# An antibody Fv against a bacterial helix-turn-helix protein

A surface made of short helices and the loops between them poses a mixed chemical problem. This one presents acidic side chains, a lysine, polar groups, exposed backbone and small nonpolar patches, and a binder has to compensate each polar group it covers for the water it displaces. The target is a helix-turn-helix protein from Hyphomicrobiales, possibly a single domain of it, and the binder is an antibody Fv.

Target sequence: MTTAAQLAQWRDKAGVTPVQMAAAMGISPAIYADLEAGTLPIEPIHGVAAKWALLRIAVETHDGEIAAMDTELLQLVLAASRLIGRLGDTCG

Starting design: VH: QVQLVESGPGLVQPSQSLSITCTVSGFSMKYANIHWVRQSPGKGLEWLGVISSEGETAYNAAFISRLSITKDNSKSQVFFKMNSLQPNDTAVYYCDRGRSYRGRFNYWGQGTLVTVSA VL: DVLMTQSPLSLPVSLGDQASISCRSSQTLLSSDGNTYLEWYLQKPGQSPKLLIYKVSERRYGVPDRFSGSGSGTDFTLKISRVEAEDLGVYYCFQGSHLPFTFGGGTKLEIK

Modelled complex:
């Protein structure tokens, strides 16, 4: 379960502003600020959005370590990459 | 692959200005914080300034009167200009991508040696 | 400006030794946001510096776990549990807590 402290830690390690993180999550800066402060409960959809944001930032900044901060995200990305690679194999 | 490449004059005469262009490739300027650091035998590593992803600048107070950092996101270039060079400004000048405005220099250019004639 | 003082200036070792490098700041590096922006870099001969540790103790991805950072306030330490040939070079601490950001003077890790 994603916590406000974990959300703040992810954003800090990704090196982005709250406005940039909110944009990458697809939510308003005001909602993001309340999530990070703990004044708005973090729901599962916010955790999913945060992991999506980490992946987007990792790709755009060419820093895979941003996506590697969460084990579930890393494992899902690796598994998906292997499955997508198999599509190329069926062509050959 | 991520690259930062400094392009500068090599040799500068005293009192003249230094202009260095940092050309960036392999990552988006959208999140790029570009710092300038120099290294000399006498003073070691010195942080000179930064231009943030959002275009805000901060300068080391020792250099603020003669240093300007600007950028052109469409060309993926950052421009370093320093006026009134003296022999003790001889150093290797680096542009660095910081993961944050406060540092975390994940990627460094190879550096460019700038020599100011004695 | 925050002065960053490293000791020792030179640290001769045999391969396999434990090494410990100190960095002291003239002001606390605890920032108003609760973070301490203390970093360690290694510069090998002929290369640009490379980031090892950030926020006192966080290893950059790919940095071996024989490197560890610790400390708080004004006193910080980088430890290498077993020195390997690839660890030789000059180590710099850096603070990003107070403008202007500053580096330490360096510690050269070299073979006895």
């Amino acid at each position: 379960m994603t916590t406000a402290a974990q959300l703040a830690q992810w954003r800090d390690k990704a090196g982005v502003t709250p406005v940039q993180m909110a944009a990458a999550m697809g939510i308003s800066p005001a909602i993001y600020a309340d999530l990070e402060a703990g004044t708005l409960p973090i729901e599962p959809i916010h955790g999913v959005a945060a992991k999506w944001a980490l992946l987007r930032i990792a790709v755009e900044t060419h820093d895979g370590e941003i996506a590697a901060m969460d084990t579930e995200l890393l494992q899902l990305v690796l598994a998906a990459s292997r499955l997508i690679g198999r599509l190329g194999d069926t062509c050959g | 692959q991520v690259q930062l490449v400094e392009s500068g004059p090599g040799l500068v005469q005293p009192s003249q200005s230094l202009s260095i262009t940092c050309t960036v490739s392999g990552f988006s300027m959208k999140y790029a914080n570009i710092h300038w650091v120099r290294q000399s035998p006498g003073k070691g590593l010195e942080w000179l300034g930064v231009i943030s992803s959002e275009g805000e600048t901060a300068y080391n107070a020792a250099f603020i009167s003669r240093l300007s950092i600007t950028k052109d996101n469409s060309k993926s270039q950052v421009f370093f200009k320093m006026n009134s060079l003296q022999p003790n400004d001889t150093a290797v000048y680096y542009c660095d991508r910081g993961r944050s405005y406060r540092g975390r220099f994940n990627y460094w250019g190879q550096g460019t040696l700038v020599t100011v004639s004695a | 400006d925050v002065l960053m003082t490293q000791s020792p200036l030179s640290l001769p070792v045999s391969l396999g030794d434990q090494a410990s490098i100190s960095c002291r700041s003239s002001q606390t590096l605890l920032s108003s946001d609760g973070n301490t922006y203390l970093e360690w870099y290694l510069q090998k001969p002929g290369q640009s510096p490379k980031l090892l540790i950030y926020k006192v103790s966080e290893r950059r991805y790919g940095v071996p776990d024989r490197f560890s950072g610790s400390g708080s306030g004004t006193d910080f330490t980088l430890k290498i549990s077993r020195v390997e040939a690839e660890d030789l070079g000059v180590y710099y601490c850096f603070q990003g807590s107070h403008l202007p950001f500053t580096f330490g003077g360096g510690t050269k890790l070299e073979i006895k």

All structures and effects on binding here are computed predictions, presumably reasonable guesses but never measured. Binder residues are marked HC (heavy chain) or LC (light chain), and unmarked residues belong to the target. Numbering runs sequentially along each chain, without an antibody numbering scheme. Each step modifies the best design so far and is judged against it.

## The heavy-chain loops and the helical face

Step 1, HC Y31→E, is strongly disfavored by the calculation. In the starting design this CDR-H1 tyrosine lies against target V16, Q20, I57, E60 and T61, spanning two helices. With glutamate, the complex has no reliably predicted arrangement, so there are no new contacts to read. Removing a broad ring and placing a negative charge near E60 could both contribute.

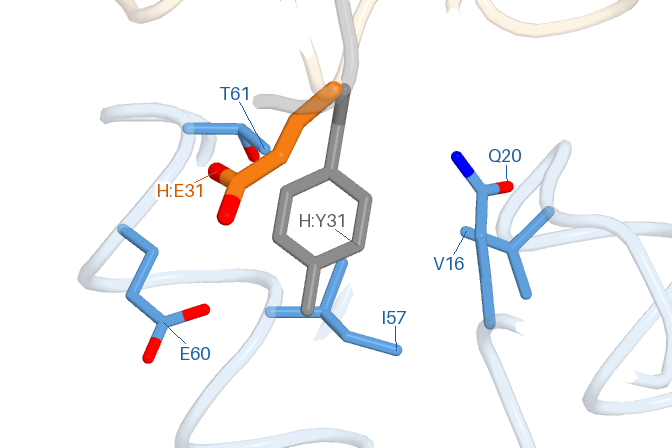
HC Y31→E beside target V16, Q20, I57, E60 and T61, with the old side chain in gray, the new one in orange and target residues in blue. The close-ups each come from a single predicted structure, whose polar contacts are dashed; the discussion ignores those that don't recur across predictions.

Step 2, HC E54→L + HC R99→H, comes out far behind in the prediction. HC E54, in CDR-H2, only grazes target T17 and Q20. HC R99, in CDR-H3, does much more: it forms a salt bridge with D63, hydrogen bonds to T61 and the A14 backbone, and rests against A14, T61 and I66. The variant's placement is uncertain. A shorter, mostly neutral histidine is a plausible culprit, but the two substitutions cannot be separated.

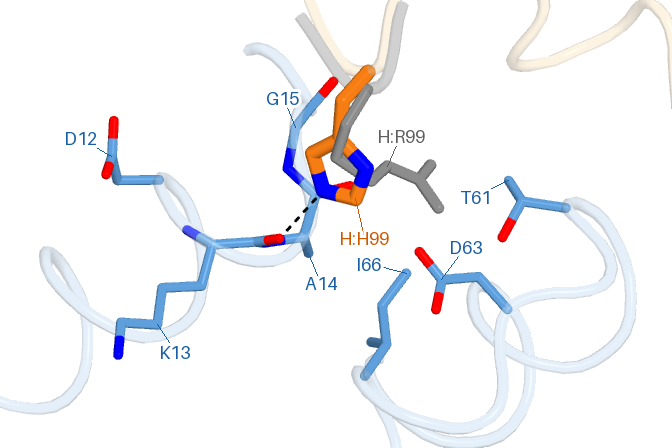
HC R99→H with target A14, T61, D63 and I66 among the surrounding residues.

Step 3, HC Y31→N + LC Y37→H, is predicted to be highly deleterious. The HC ring that spans the helices gives way to a small amide, while the CDR-L1 tyrosine had only a marginal contact with target D12. Again no dependable binding geometry emerges. The old contacts point toward HC 31, although this pair alone cannot establish that.

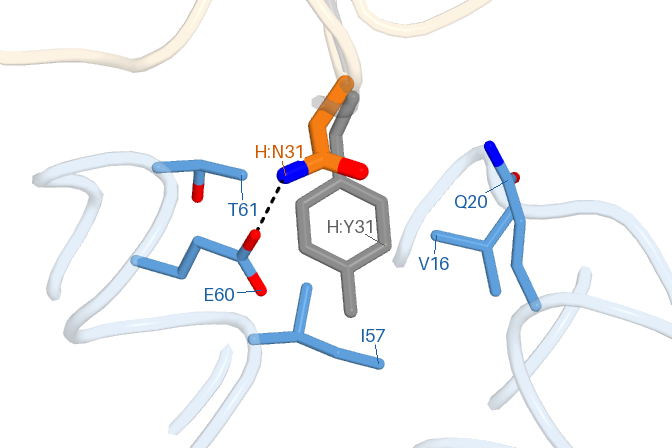
HC Y31→N near target V16, Q20, I57, E60 and T61.

Step 4, HC K30→Y, is favored by the calculation. The CDR-H1 lysine formed a salt bridge with target E60. The tyrosine instead lies against Q20 and makes a hydrogen bond to it involving backbone, and HC E54 now settles against T17. An exposed salt bridge competes with water and may be worth less than this closer fit. HC Y30 is carried forward.

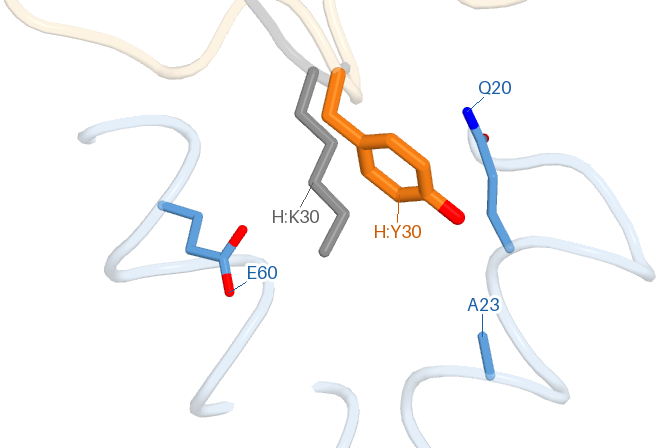
HC K30→Y with target Q20, A23 and E60.

## The polar margins near K13 and Q20

Step 5, HC R104→E + LC Y54→F, is inferior by the score. In the best design so far, HC R104 of CDR-H3 hydrogen bonds to the target K13 backbone and pairs with E65, while the framework residue LC Y54 just brushes K13. Neither replacement keeps a stable contact. HC R99 picks up E65 but loses its hold on T61 and its bond to the A14 backbone. Charge reversal beside a carbonyl and a carboxylate is a likely cause, though the lost LC hydroxyl may also matter.

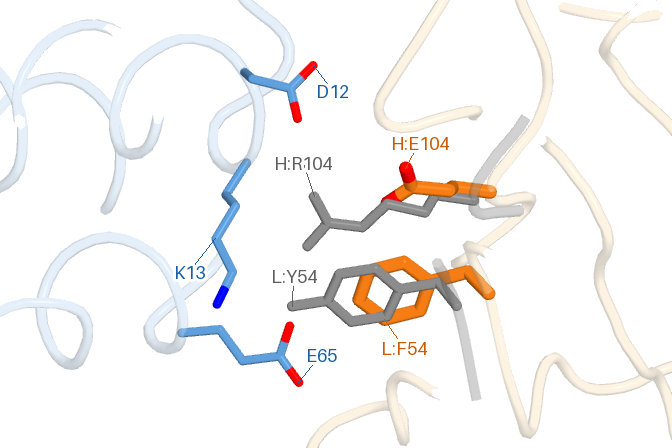
HC R104→E + LC Y54→F near target D12, K13 and E65.

Step 6, HC S53→T, is predicted to destabilize the complex. Threonine preserves this CDR-H2 serine's hydrogen bond to target Q20, but neighboring HC E54 loses both its hydrogen bond and its close fit to T17. New contacts from HC R99 to G15 and D63, and from HC R104 to the D12 backbone, do not make up the difference. The added methyl group may disturb how the loop sits.

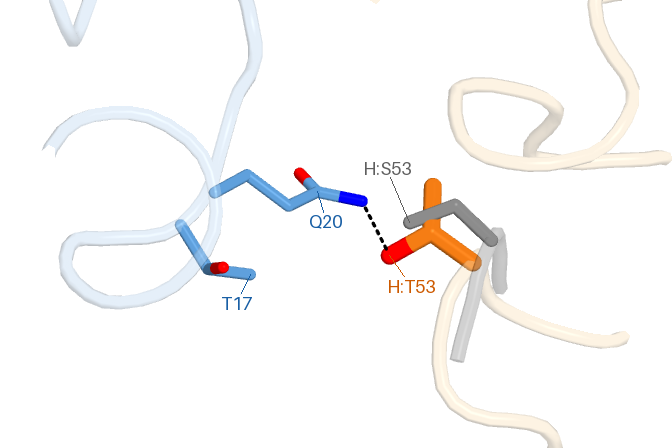
HC S53→T beside target T17 and Q20.

Step 7, HC S53→D, also comes out behind in the prediction. Aspartate likewise bonds to target Q20, and HC E54 again parts from T17. Two chemically different replacements share this loss, which suggests that serine suits the position because it reaches Q20 while leaving its neighbor undisturbed.

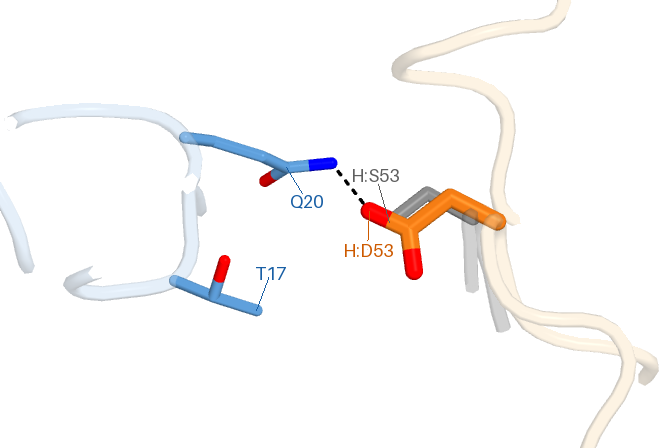
HC S53→D beside target T17 and Q20.

## Around D63 and along the periphery

Step 8, HC A32→R, is predicted to stabilize the complex. The CDR-H1 alanine had no persistent target contact. Arginine reaches across to form a salt bridge with D63, hydrogen bond to the A14 backbone and lie against T61. HC R99 gives up its bonds to A14 and T61 and instead engages the K13 backbone, G15 and E65, while HC S28 loses some contact with E60. A long side chain tipped with positively charged hydrogen-bond donors seems well matched to this cluster of carboxylates and carbonyls. HC R32 is kept.

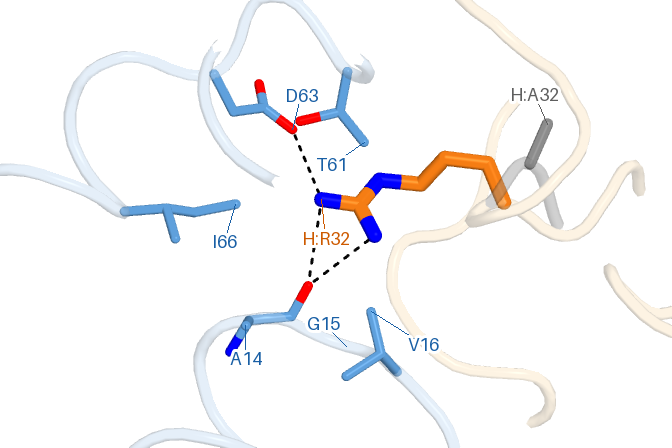
HC A32→R with target A14, G15, T61, D63 and I66.

Step 9, HC G98→A, is predicted to be neutral. This CDR-H3 position sits between two interface arginines, but neither glycine nor alanine makes lasting contact with the target. The methyl group appears to be tolerated without adding anything, and glycine stays.

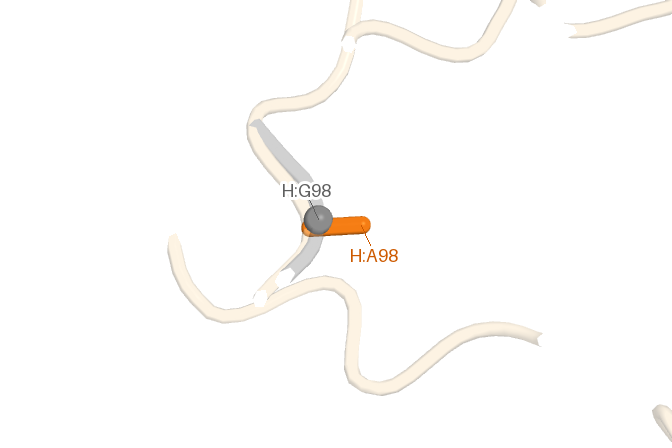
HC G98→A, with no target residue close enough to be drawn.

Step 10, LC S31→D, leaves the score essentially unchanged. Neither side chain at this CDR-L1 position engages the target, so the new charge probably faces solvent. The substitution is not retained.

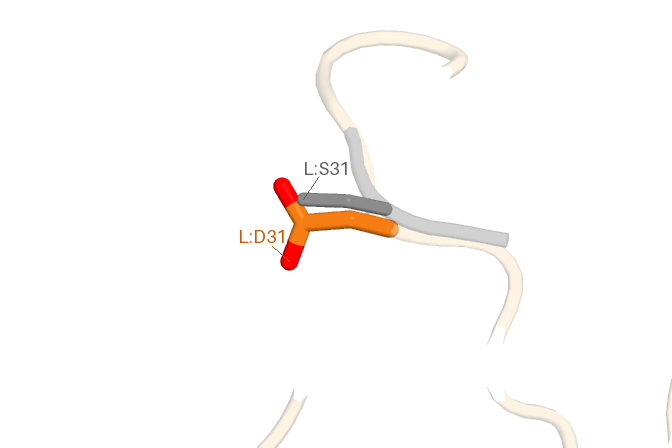
LC S31→D, with no target residue near enough to show.

Step 11, HC S53→P, is disfavored by the calculation. Proline has no hydroxyl, and the hydrogen bond to target Q20 dwindles to a faint touch. HC E54 loses T17 once more, consistent with a loop that is sensitive to any change at HC 53.

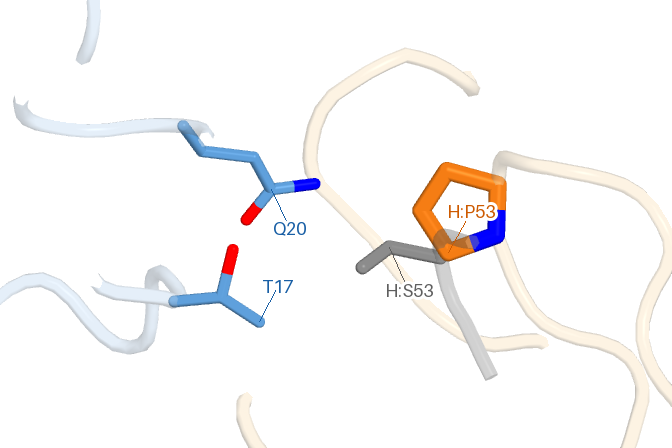
HC S53→P beside target T17 and Q20.

Step 12, HC R97→E, is predicted to destabilize the complex severely. The CDR-H3 arginine forms a salt bridge with target D63 and hydrogen bonds to the T61 backbone, and glutamate does neither. HC R99 also slips off I66, and new bonds from HC R104 to the D12 and K13 backbone do not compensate. Although HC R32 and HC R99 also serve D63, an acid here evidently fits poorly, probably because it replaces attraction with repulsion.

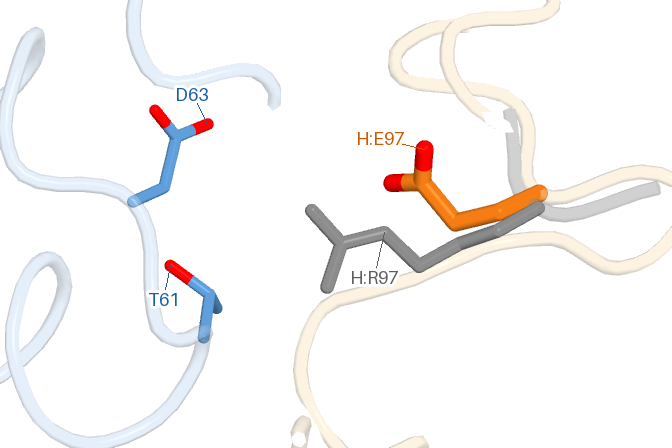
HC R97→E near target T61 and D63.

## CDR-H2 and the loops around it

Step 13, HC S53→D + LC Y61→G, is far inferior by the score. As before, aspartate keeps the bond to target Q20 while HC E54 loses T17. The CDR-L2 tyrosine had rested against E65, which glycine hardly reaches. HC S53→D alone carried a smaller penalty in step 7, so the LC ring probably contributes, although that comparison involves an earlier design.

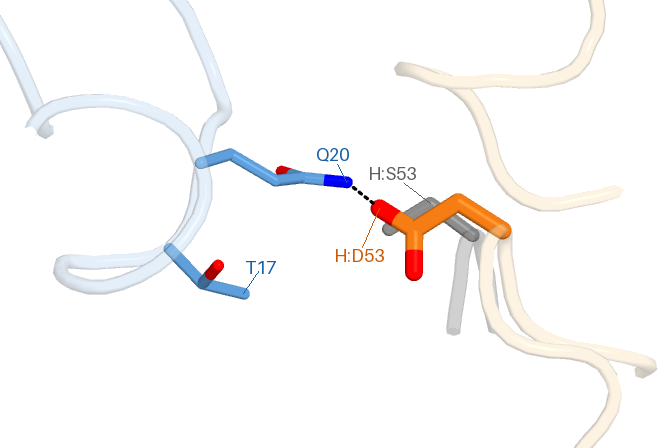
HC S53→D with target T17 and Q20.

Step 14, HC R32→L + HC E54→H, is strongly disfavored by the calculation. Leucine still touches target T61 but cannot form the salt bridge with D63 or the bond to the A14 backbone. HC R99 returns to A14 and T61, abandoning K13, G15 and E65. Histidine keeps a hydrogen bond to T17 but leans against Q20 instead. The pattern resembles a reversal of step 8, implicating the lost arginine, though the histidine's share is unknown.

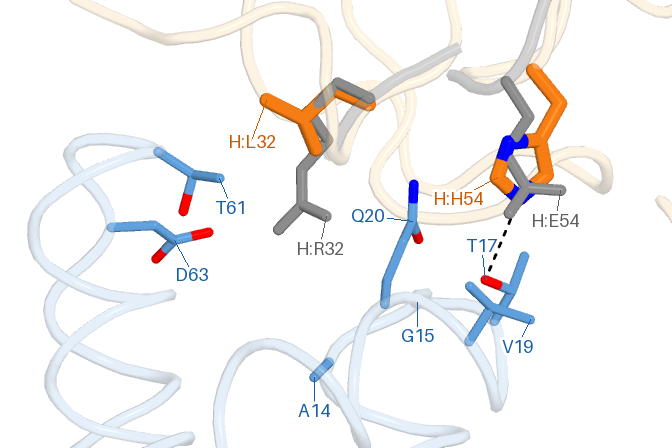
HC R32→L + HC E54→H with target A14, T17, Q20, T61 and D63.

Step 15, HC Y31→N, comes out far behind in the prediction. Asparagine touches target V16 and T61 and even hydrogen bonds to E60, but it no longer covers Q20 or I57. HC R99 gains a little contact with E65. Made alone, this substitution supports the suspicion from step 3: a new hydrogen bond does not appear to replace the ring's broad surface.

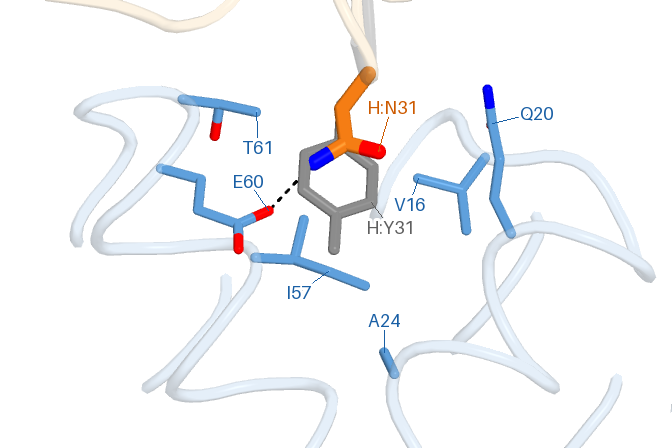
HC Y31→N among target V16, Q20, I57, E60 and T61.

Step 16, HC T57→L + HC Y101→P, is predicted to be beneficial. Neither position, in CDR-H2 and CDR-H3 respectively, has a steady target contact before or after, so the contacts do not explain the gain. Proline might restrict the loop's conformation, but that is speculation, and neither substitution can be credited alone. Both are carried forward.

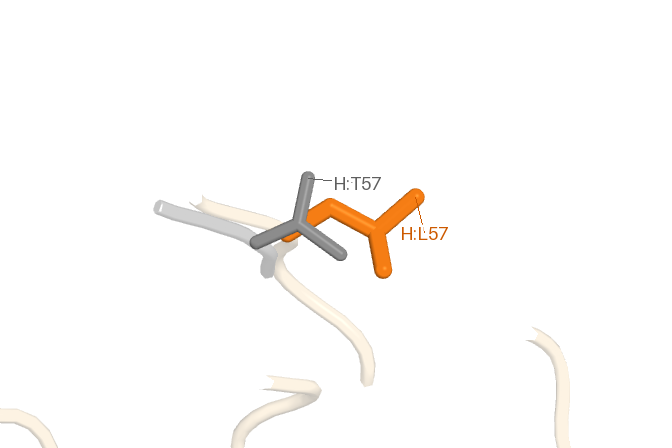
HC T57→L, with no target residue within drawing range.

Step 17, HC Y31→V, is inferior by the score. Valine stays against target E60 and T61 but falls short of V16, Q20 and I57, and HC Y30 no longer lies against Q20. The penalty is milder than for glutamate or asparagine, though those were made in earlier designs. Together the variants suggest that nonpolar character helps here and that the ring's reach is needed as well.

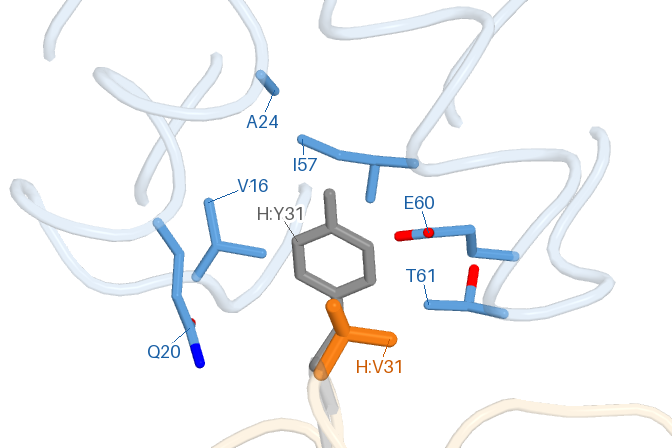
HC Y31→V among target V16, Q20, I57, E60 and T61.

Step 18, HC F27→Y + HC S53→R, is predicted to be deleterious. The CDR-H1 tyrosine contacts target T61 as phenylalanine did. Arginine keeps the bond to Q20 and spreads over V16, T17 and Q20, and HC S28 regains contact with E60. Yet HC E54 loses its hydrogen bond to T17, as with every other replacement of HC S53. That recurring loss may outweigh the added surface, but an effect of the new HC 27 hydroxyl cannot be excluded.

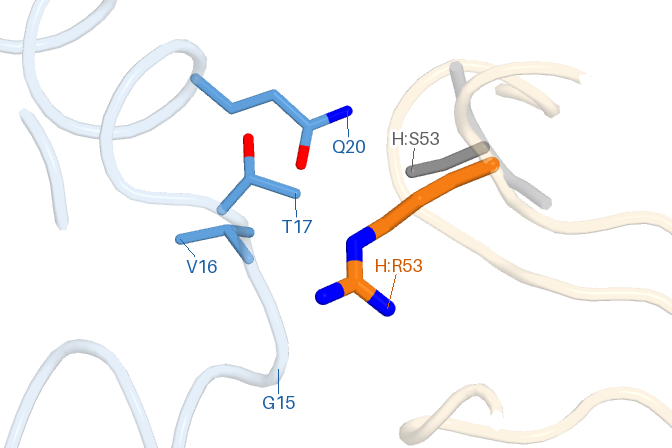
HC S53→R with target G15, V16, T17 and Q20.

## What this target asks of a binder

The best design overall comes from step 16 and carries HC K30→Y + HC A32→R + HC T57→L + HC Y101→P. It is far superior to the starting design by the score, and its interface is predicted with confidence.

Final design: VH: QVQLVESGPGLVQPSQSLSITCTVSGFSMYYRNIHWVRQSPGKGLEWLGVISSEGELAYNAAFISRLSITKDNSKSQVFFKMNSLQPNDTAVYYCDRGRSPRGRFNYWGQGTLVTVSA VL: DVLMTQSPLSLPVSLGDQASISCRSSQTLLSSDGNTYLEWYLQKPGQSPKLLIYKVSERRYGVPDRFSGSGSGTDFTLKISRVEAEDLGVYYCFQGSHLPFTFGGGTKLEIK

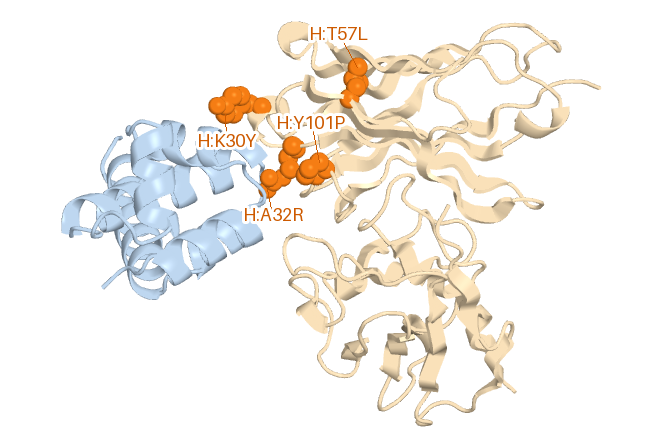
The final complex, with the target in pale blue, the binder in pale orange and side chains that differ from the start as orange spheres.

On the helical face, the predictions favor aromatic side chains: HC Y31 across target V16, Q20, I57, E60 and T61, with HC Y30 against Q20. Beside them, they favor a small hydroxyl at HC 53 that bonds to Q20 and lets HC E54 reach T17.

Around target D63, the predictions favor arginine. HC R32, HC R97 and HC R99 converge on that carboxylate and also donate hydrogen bonds to backbone at K13, A14, G15 and T61. HC R104 extends this pattern to the D12 and K13 backbone, although the evidence for HC 99 and HC 104 comes only from paired substitutions. At the rim, LC Y61 rests against E65, and LC K55, which is never varied, pairs with D12. HC L57 and HC P101 are favored as a pair without an evident interface role.

The calculations argue against smaller or acidic side chains at HC 31, acids in place of the interface arginines, and replacements at HC 53 that cost the neighboring bond to target T17.